Editing an antibody Fv against bacterial ribosomal protein uL24

A site that mixes positive and negative side chains with cysteines and exposed loop backbone posed an awkward problem: any polar group that an antibody covered would lose water and need a replacement partner. The target here was uL24, a protein of the bacterial large ribosomal subunit. All structures were predicted, and effects on binding were read from their computed scores rather than measured.

Target sequence: MGMRIKKDDTVKVISGEYKGKIGKVLKTLPKEGKVIIEGVNFTKRHQRPTNQYREGGIIEREAPIYACKVMVVCPNCDKPTRVGHKKLESGEKVRVCKKCGEIIDKV

Starting Fv: VH: EVKLEESGGGLVQPGGSMKLSCAASGFTFSEVSMDWVRQSPEKGLEWVAEIDDKAMNYAIHYAESVKGRFTVSRDDSKSSVYLQMNSLRAEDTGIYYCSGRNSHYWGQGTLVTVSA VL: QVVLTQSPGIMSASPGEKVTITCSASSSIRTLYWFQQKPGTSPKLWIYSVNRLASGVPARFRGSGSGTSYSLTISRMEAEDAATYYCQQYSGTTSTFGGGTKLEIK

Predicted structure:
Amino acid sequence: MGMRIKKDDTVKVISGEYKGKIGKVLKTLPKEGKVIIEGVNFTKRHQRPTNQYREGGIIEREAPIYACKVMVVCPNCDKPTRVGHKKLESGEKVRVCKKCGEIIDKV
Amino acid sequence: EVKLEESGGGLVQPGGSMKLSCAASGFTFSEVSMDWVRQSPEKGLEWVAEIDDKAMNYAIHYAESVKGRFTVSRDDSKSSVYLQMNSLRAEDTGIYYCSGRNSHYWGQGTLVTVSA
Amino acid sequence: QVVLTQSPGIMSASPGEKVTITCSASSSIRTLYWFQQKPGTSPKLWIYSVNRLASGVPARFRGSGSGTSYSLTISRMEAEDAATYYCQQYSGTTSTFGGGTKLEIK
């Protein structure tokens, strides 16, 4: 099984209100088909006072957006791309940039 | 084997027009972005234009130096990309390369000379 | 647009000598390509994604860098390495090349 979008990917928003924005994926929400992207879709949330953080208030945090609204930005060619998959000789499955043909996954 | 073959270069007067062609083979052309890159002794390599693939709705981008004068296009059924050059200037003189898959593929180039 | 400045413009190296060619960007970029070109031929992709060697490139070549400062290094110069080397970046909707570094063999 290959994941299209992973944590720490650079992605570009290709549709909707935030079209054109580029950011790092902070978290994936596979059950909802959503992702949280650094610098994208800020909403205001109330932070309740706690023993460690006695001052509560309104904070801004990135909220999820649908994964179908973003494309991975290939780290090799720096372009938004569709991803493919291939199996390495080691047996490991990796993502491949459909634009430049190079492996996207690090490590 | 990937092959890119440019054609259409030659001598043209300033202010004139010329159309370059690039025929591609050895890969699925409709899934590959294509570029034009030119080279002169004075400026070395200079990116000219890009036309993206079908999945990216054939998005087009130009270098500022050619914007408004050059038009890139492609015909996926013929595996070909084109560069229409208008209002040519002496500084447009150079070897024009067709390039693909983000600079992984290169043709041999075609010479364009803009001289009175 | 991002301007790439290569240094030096021309250099010579003896066989076995370590060679370093630099490419400086006018603003921070995320990736950089290197090309080798010999007289009468097309450029060849040599290094992509800053530090990955293209197919068939000898292991004596290395790419490195980040932000605005990048380099191509040859650990031991060989006669066949004499060529002109160009860096290239893609950013936003455009691409630019460096001015080239001509590397000659002594």

Numbering ran sequentially along each chain. The starting design, which could not be placed reliably on the target, was the first running best.

Trial 1. The edits were heavy-chain Arg101→Ser in CDR-H3 and light-chain Tyr33→Arg in CDR-L1, where neither old residue had dependable contacts. The variant ranked worse than the starting design. Its placement was also uncertain, leaving no structural explanation.

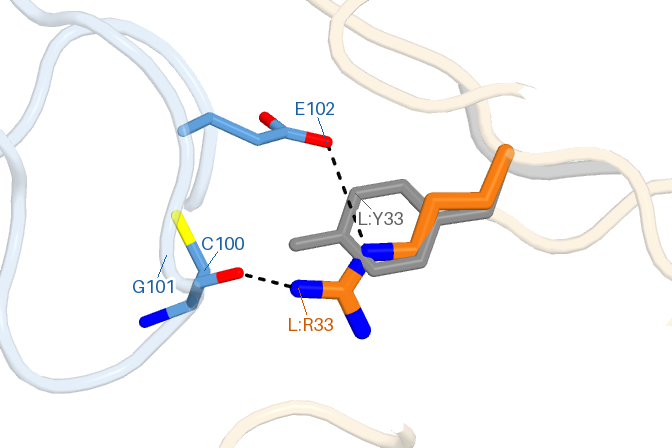
Light-chain Tyr33→Arg near target Cys100, Gly101 and Glu102, with the old binder laid onto the new pose, the old side chain gray, the new one orange and target residues blue. The close-ups each come from a single predicted structure, whose polar contacts are dashed; the description keeps to bonds found in a majority of the models.

Trial 2. Heavy-chain Asn102→Arg was combined with light-chain Tyr33→Phe and Tyr48→Arg, again at positions without established partners. This scored below the starting design. No trustworthy binding mode emerged, and the edits could not be judged separately.

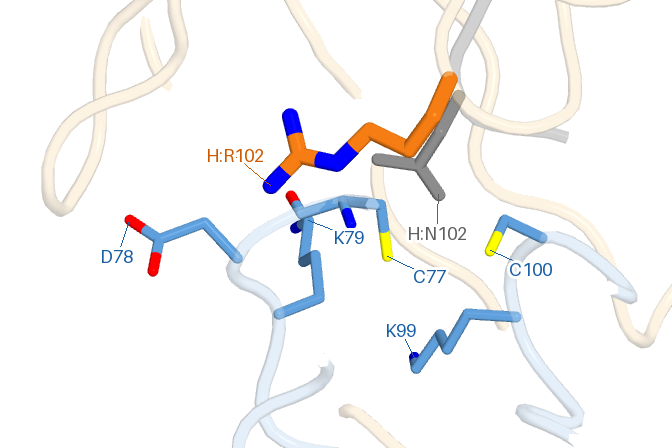
Heavy-chain Asn102→Arg with target Cys77, Asp78, Lys79, Lys99 and Cys100.

Trial 3. Light-chain Tyr33→Phe, Arg52→Lys and Tyr90→Pro changed each light-chain CDR of the still unplaced Fv. Computed binding went up, and this became the running best. In a now credible complex, Phe33 rested against target Asn76 and Cys77, and Lys52 hydrogen-bonded to target Asn76. Pro90 touched target Cys77, while its backbone hydrogen-bonded to target Lys79. Nonpolar rings plausibly suited the cysteine, but no single edit could take the credit.

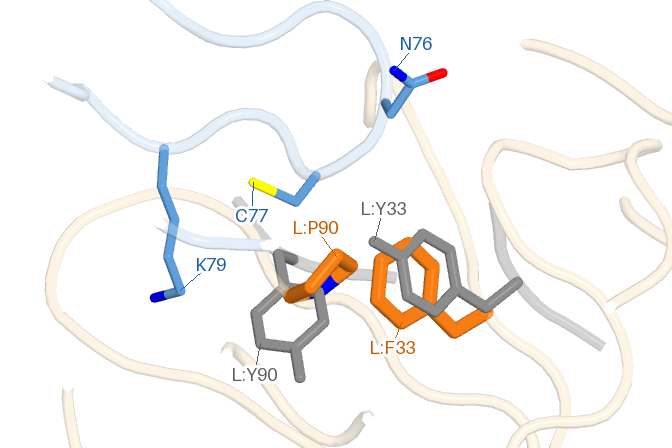
Light-chain Tyr33→Phe and Tyr90→Pro with target Asn76, Cys77 and Lys79.

Trial 4. Heavy-chain Asn102→Arg was tried alone, replacing a residue that lay against target Lys79 and Cys100. The variant ranked better and was carried forward. Arg102 hydrogen-bonded to the target Cys77 backbone and lay along target Cys77, Lys79, Lys99 and Cys100. Heavy-chain Glu50 switched its salt bridge from target Lys99 to Lys79, while heavy-chain Asp52 gained one to target Lys79 and heavy-chain Asp53 to target Lys99. Arginine's reach probably helped, with these acids offsetting its closeness to the like-charged Lys79.

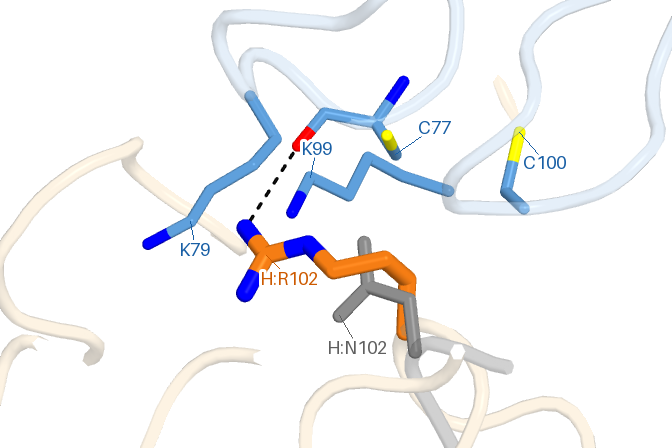
Heavy-chain Asn102→Arg with target Cys77, Lys79, Lys99 and Cys100.

Trial 5. Heavy-chain Glu50→Thr replaced the CDR-H2 glutamate paired with target Lys79. Computed binding fell sharply. The complex could no longer be modelled with confidence, suggesting that a short, neutral side chain left the lysine poorly compensated.

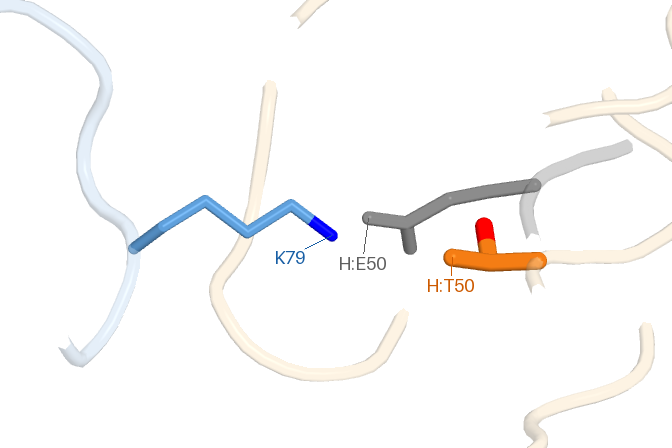
Heavy-chain Glu50→Thr with target Lys79.

Trial 6. Light-chain Tyr48→Asn and Ser91→Arg came together. The framework tyrosine had contacted target Asn76 and hydrogen-bonded to target Glu102, while the serine only grazed target Asp78. The pair was inferior to the running best by the score. Asn48 kept contact with Asn76 but lost Glu102, and Arg91 formed no salt bridge with Asp78. Losing the glutamate contact may have been the cost, although bonds around Asn76 also shifted.

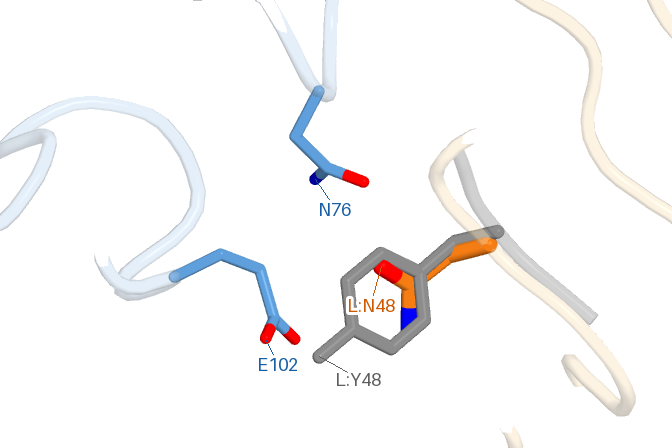
Light-chain Tyr48→Asn with target Asn76 and Glu102.

Trial 7. Heavy-chain Glu50→Asp shortened the partner of target Lys79 by a methylene. It was predicted to bind more weakly. The salt bridge survived, so the contacts did not explain the drop; perhaps the shorter acid met the lysine at a poorer angle.

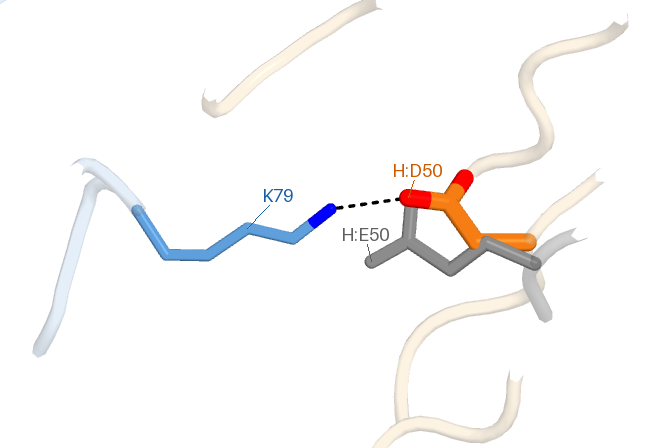
Heavy-chain Glu50→Asp with target Lys79.

Trial 8. Heavy-chain Asp52→Gln and Arg102→Tyr replaced an acid bridging target Lys79 and Lys99 and the arginine bonded to the target Cys77 backbone. The result scored far below the running best. No reliable complex remained, and either the lost negative charge or the rigid ring could have been responsible.

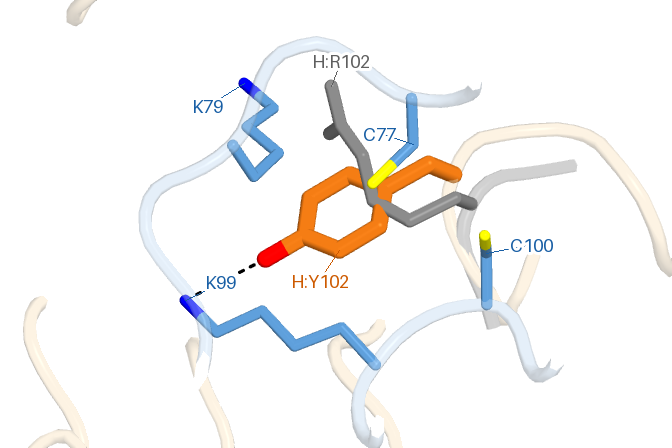
Heavy-chain Arg102→Tyr with target Cys77, Lys79, Lys99 and Cys100.

Trial 9. Heavy-chain His104→Tyr accompanied light-chain Tyr48→His and Gly92→Tyr. His104 and Tyr48 had hydrogen-bonded to target Glu102, and the Gly92 backbone to target Asp78 and Lys79. The ranking hardly moved, so the running best stayed. Tyr104 hydrogen-bonded to target Asn76 and Glu102, His48 bonded to Asn76, and Tyr92 spread over target Lys12, Ile22, Lys79 and Pro80. Losses elsewhere, including the bond from heavy-chain Arg102 to the target Cys77 backbone, may have cancelled these gains.

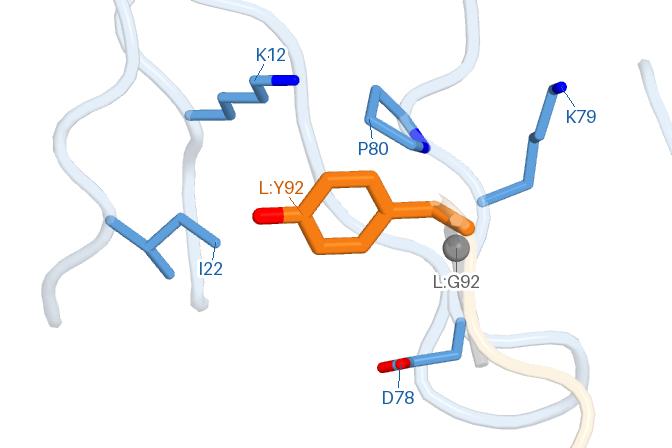
Light-chain Gly92→Tyr with target Lys12, Ile22, Asp78, Lys79 and Pro80.

Trial 10. Heavy-chain Asp52→Met was joined by light-chain Arg30→Thr and Thr31→Glu. Asp52 had paired with target Lys79 and Lys99, Arg30 with target Asp78, and Thr31 had hydrogen-bonded to the target Asn76 backbone. This variant ranked far worse. Its placement became uncertain, plausibly because salt bridges were removed from both chains while a new acid approached Asp78.

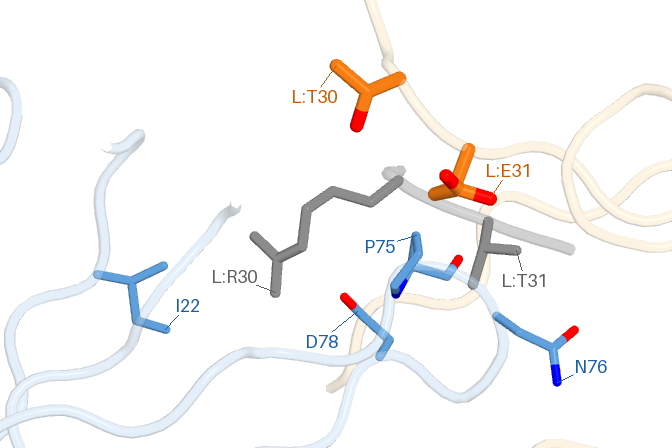
Light-chain Thr31→Glu and Arg30→Thr with target Ile22, Pro75, Asn76 and Asp78.

Trial 11. Heavy-chain Arg102→Phe, on its own, changed the residue lying between target Cys77, Lys79, Lys99 and Cys100. Predicted binding was much weaker. As with tyrosine in trial 8, no dependable complex formed. The spot seemed to prefer a flexible hydrogen-bond donor, as the original asparagine and the arginine both were, over a bulky ring.

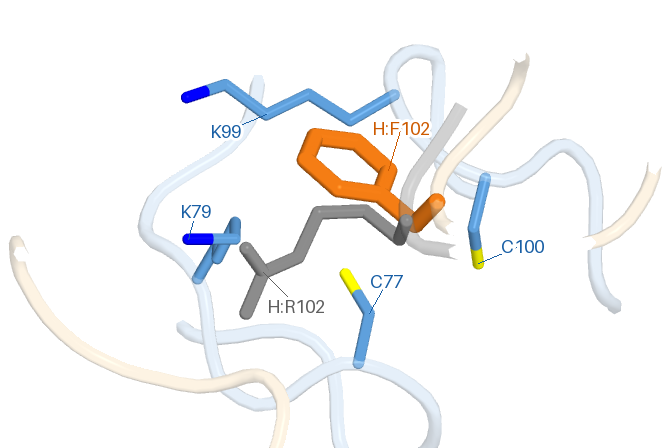
Heavy-chain Arg102→Phe with target Cys77, Lys79, Lys99 and Cys100.

Trial 12. The edits were heavy-chain Met56→Asp and light-chain Gly92→Asp. The methionine had touched target Met71, and the glycine had made backbone hydrogen bonds to target Asp78 and Lys79. The pair was superior by the score and became the running best. Asp56 formed salt bridges with target Arg82 and Lys99. Asp92 did so with target Lys12 and Lys79, kept the backbone bond to Lys79 and touched target Pro80. Charge matching was the likely benefit, though neither edit was isolated.

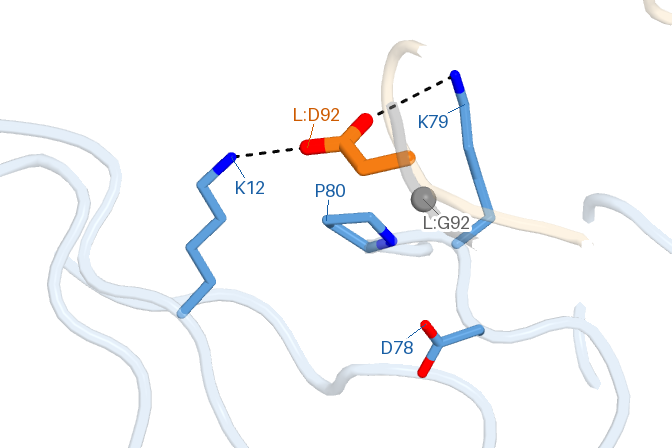
Light-chain Gly92→Asp with target Lys12, Asp78, Lys79 and Pro80.

Trial 13. Heavy-chain His104→Tyr and light-chain Tyr48→Arg each replaced a hydrogen-bond partner of target Glu102. Computed binding rose, and both were carried forward. Tyr104 hydrogen-bonded to target Asn76 and Glu102 and leaned on target Cys100, while Arg48 bonded to Asn76 and formed a salt bridge with Glu102. Heavy-chain Arg101 gained a bond to the target Cys100 backbone, and light-chain Lys52 lost its bond to Asn76. Tyr104 had made the same contacts in trial 9, hinting that the new charge pair mattered, though the designs differed elsewhere too.

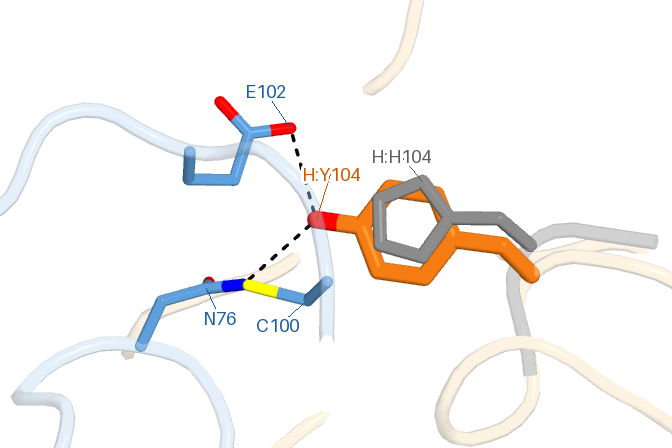
Heavy-chain His104→Tyr with target Asn76, Cys100 and Glu102.

Trial 14. Heavy-chain Arg101→Lys changed the residue that touched target Cys100 and bonded to its backbone. It scored level with the running best and was not kept. Lys101 retained the contact without the hydrogen bond, suggesting that the bond contributed little.

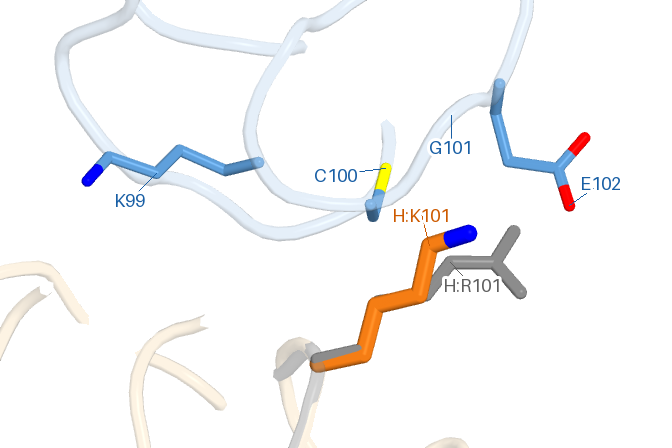
Heavy-chain Arg101→Lys with target Lys99, Cys100, Gly101 and Glu102.

Trial 15. Heavy-chain Asp56→Leu came with light-chain Pro90→Glu and Ser91→Pro. Asp56 had bridged target Arg82 and Lys99, Pro90 had rested on target Cys77, and Ser91 had brushed target Cys77 and Asp78. The variant was far inferior by the score. Leu56 still touched the basic residues but could not balance their charge, and Glu90 left Cys77 for target Lys79. Heavy-chain Asp52 and Asp53 each lost a salt bridge, and heavy-chain Arg102 its bond to the target backbone, so the damage probably spread across the interface.

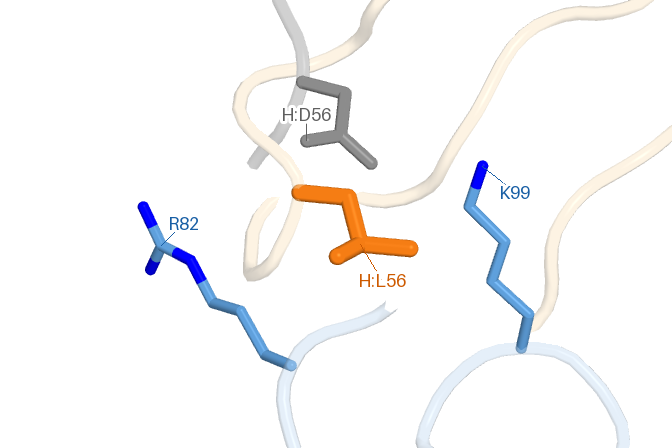
Heavy-chain Asp56→Leu with target Arg82 and Lys99.

Trial 16. Light-chain Thr31→Ser, Arg48→His and Pro90→Ile were combined. Thr31 had bonded to the backbone of target Pro75 and Asn76, Arg48 had paired with target Glu102, and Pro90 had touched target Cys77. The design ranked worse. Ser31 kept the backbone bonds but no longer nestled against target Asn76 and Asp78, and His48 lacked the salt bridge. Ile90 still touched Cys77, though light-chain Phe33 no longer did. These losses probably added up.

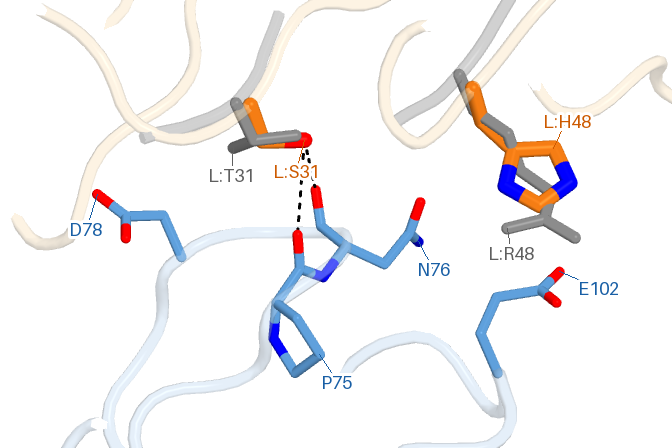
Light-chain Thr31→Ser and Arg48→His with target Pro75, Asn76, Asp78 and Glu102.

The overall best was the trial 13 design, which ranked far better than the start and had a confidently predicted interface. It carried heavy-chain Met56→Asp, Asn102→Arg and His104→Tyr, plus light-chain Tyr33→Phe, Tyr48→Arg, Arg52→Lys, Tyr90→Pro and Gly92→Asp.

Final Fv: VH: EVKLEESGGGLVQPGGSMKLSCAASGFTFSEVSMDWVRQSPEKGLEWVAEIDDKADNYAIHYAESVKGRFTVSRDDSKSSVYLQMNSLRAEDTGIYYCSGRRSYYWGQGTLVTVSA VL: QVVLTQSPGIMSASPGEKVTITCSASSSIRTLFWFQQKPGTSPKLWIRSVNKLASGVPARFRGSGSGTSYSLTISRMEAEDAATYYCQQPSDTTSTFGGGTKLEIK

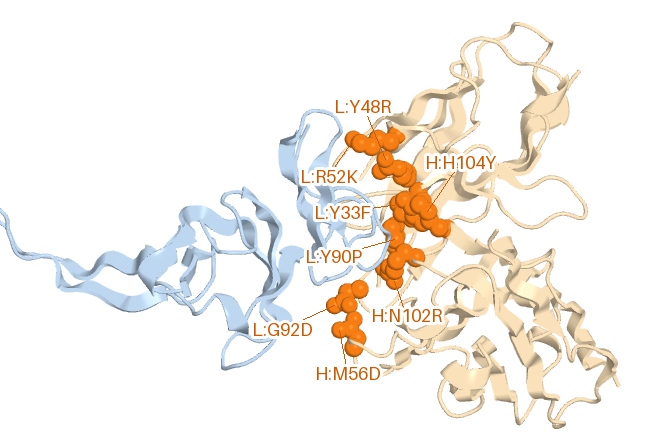
The whole final complex, with the target pale blue, the binder pale orange and side chains that differ from the start as orange spheres.

The predictions favored acids facing target Lys12, Lys79, Arg82 and Lys99: heavy-chain Glu50, Asp52, Asp53 and Asp56, and light-chain Asp92. Opposite target Asp78 and Glu102, they favored light-chain Arg30 and Arg48 respectively. Around the target's Asn76 and cysteines, the preferred design used hydrogen-bond donors at heavy-chain Arg102 and Tyr104 and light-chain Thr31, with nonpolar contact from light-chain Phe33 and Pro90. Heavy-chain position 101 accepted arginine or lysine.

Single edits gave the firmest guidance: keep a full-length glutamate at heavy-chain 50, and choose arginine rather than an aromatic ring at heavy-chain 102. On the weaker evidence of combined edits, the predictions also argued against neutralizing heavy-chain 52 or 56, or giving up the charge pair between light-chain Arg48 and target Glu102.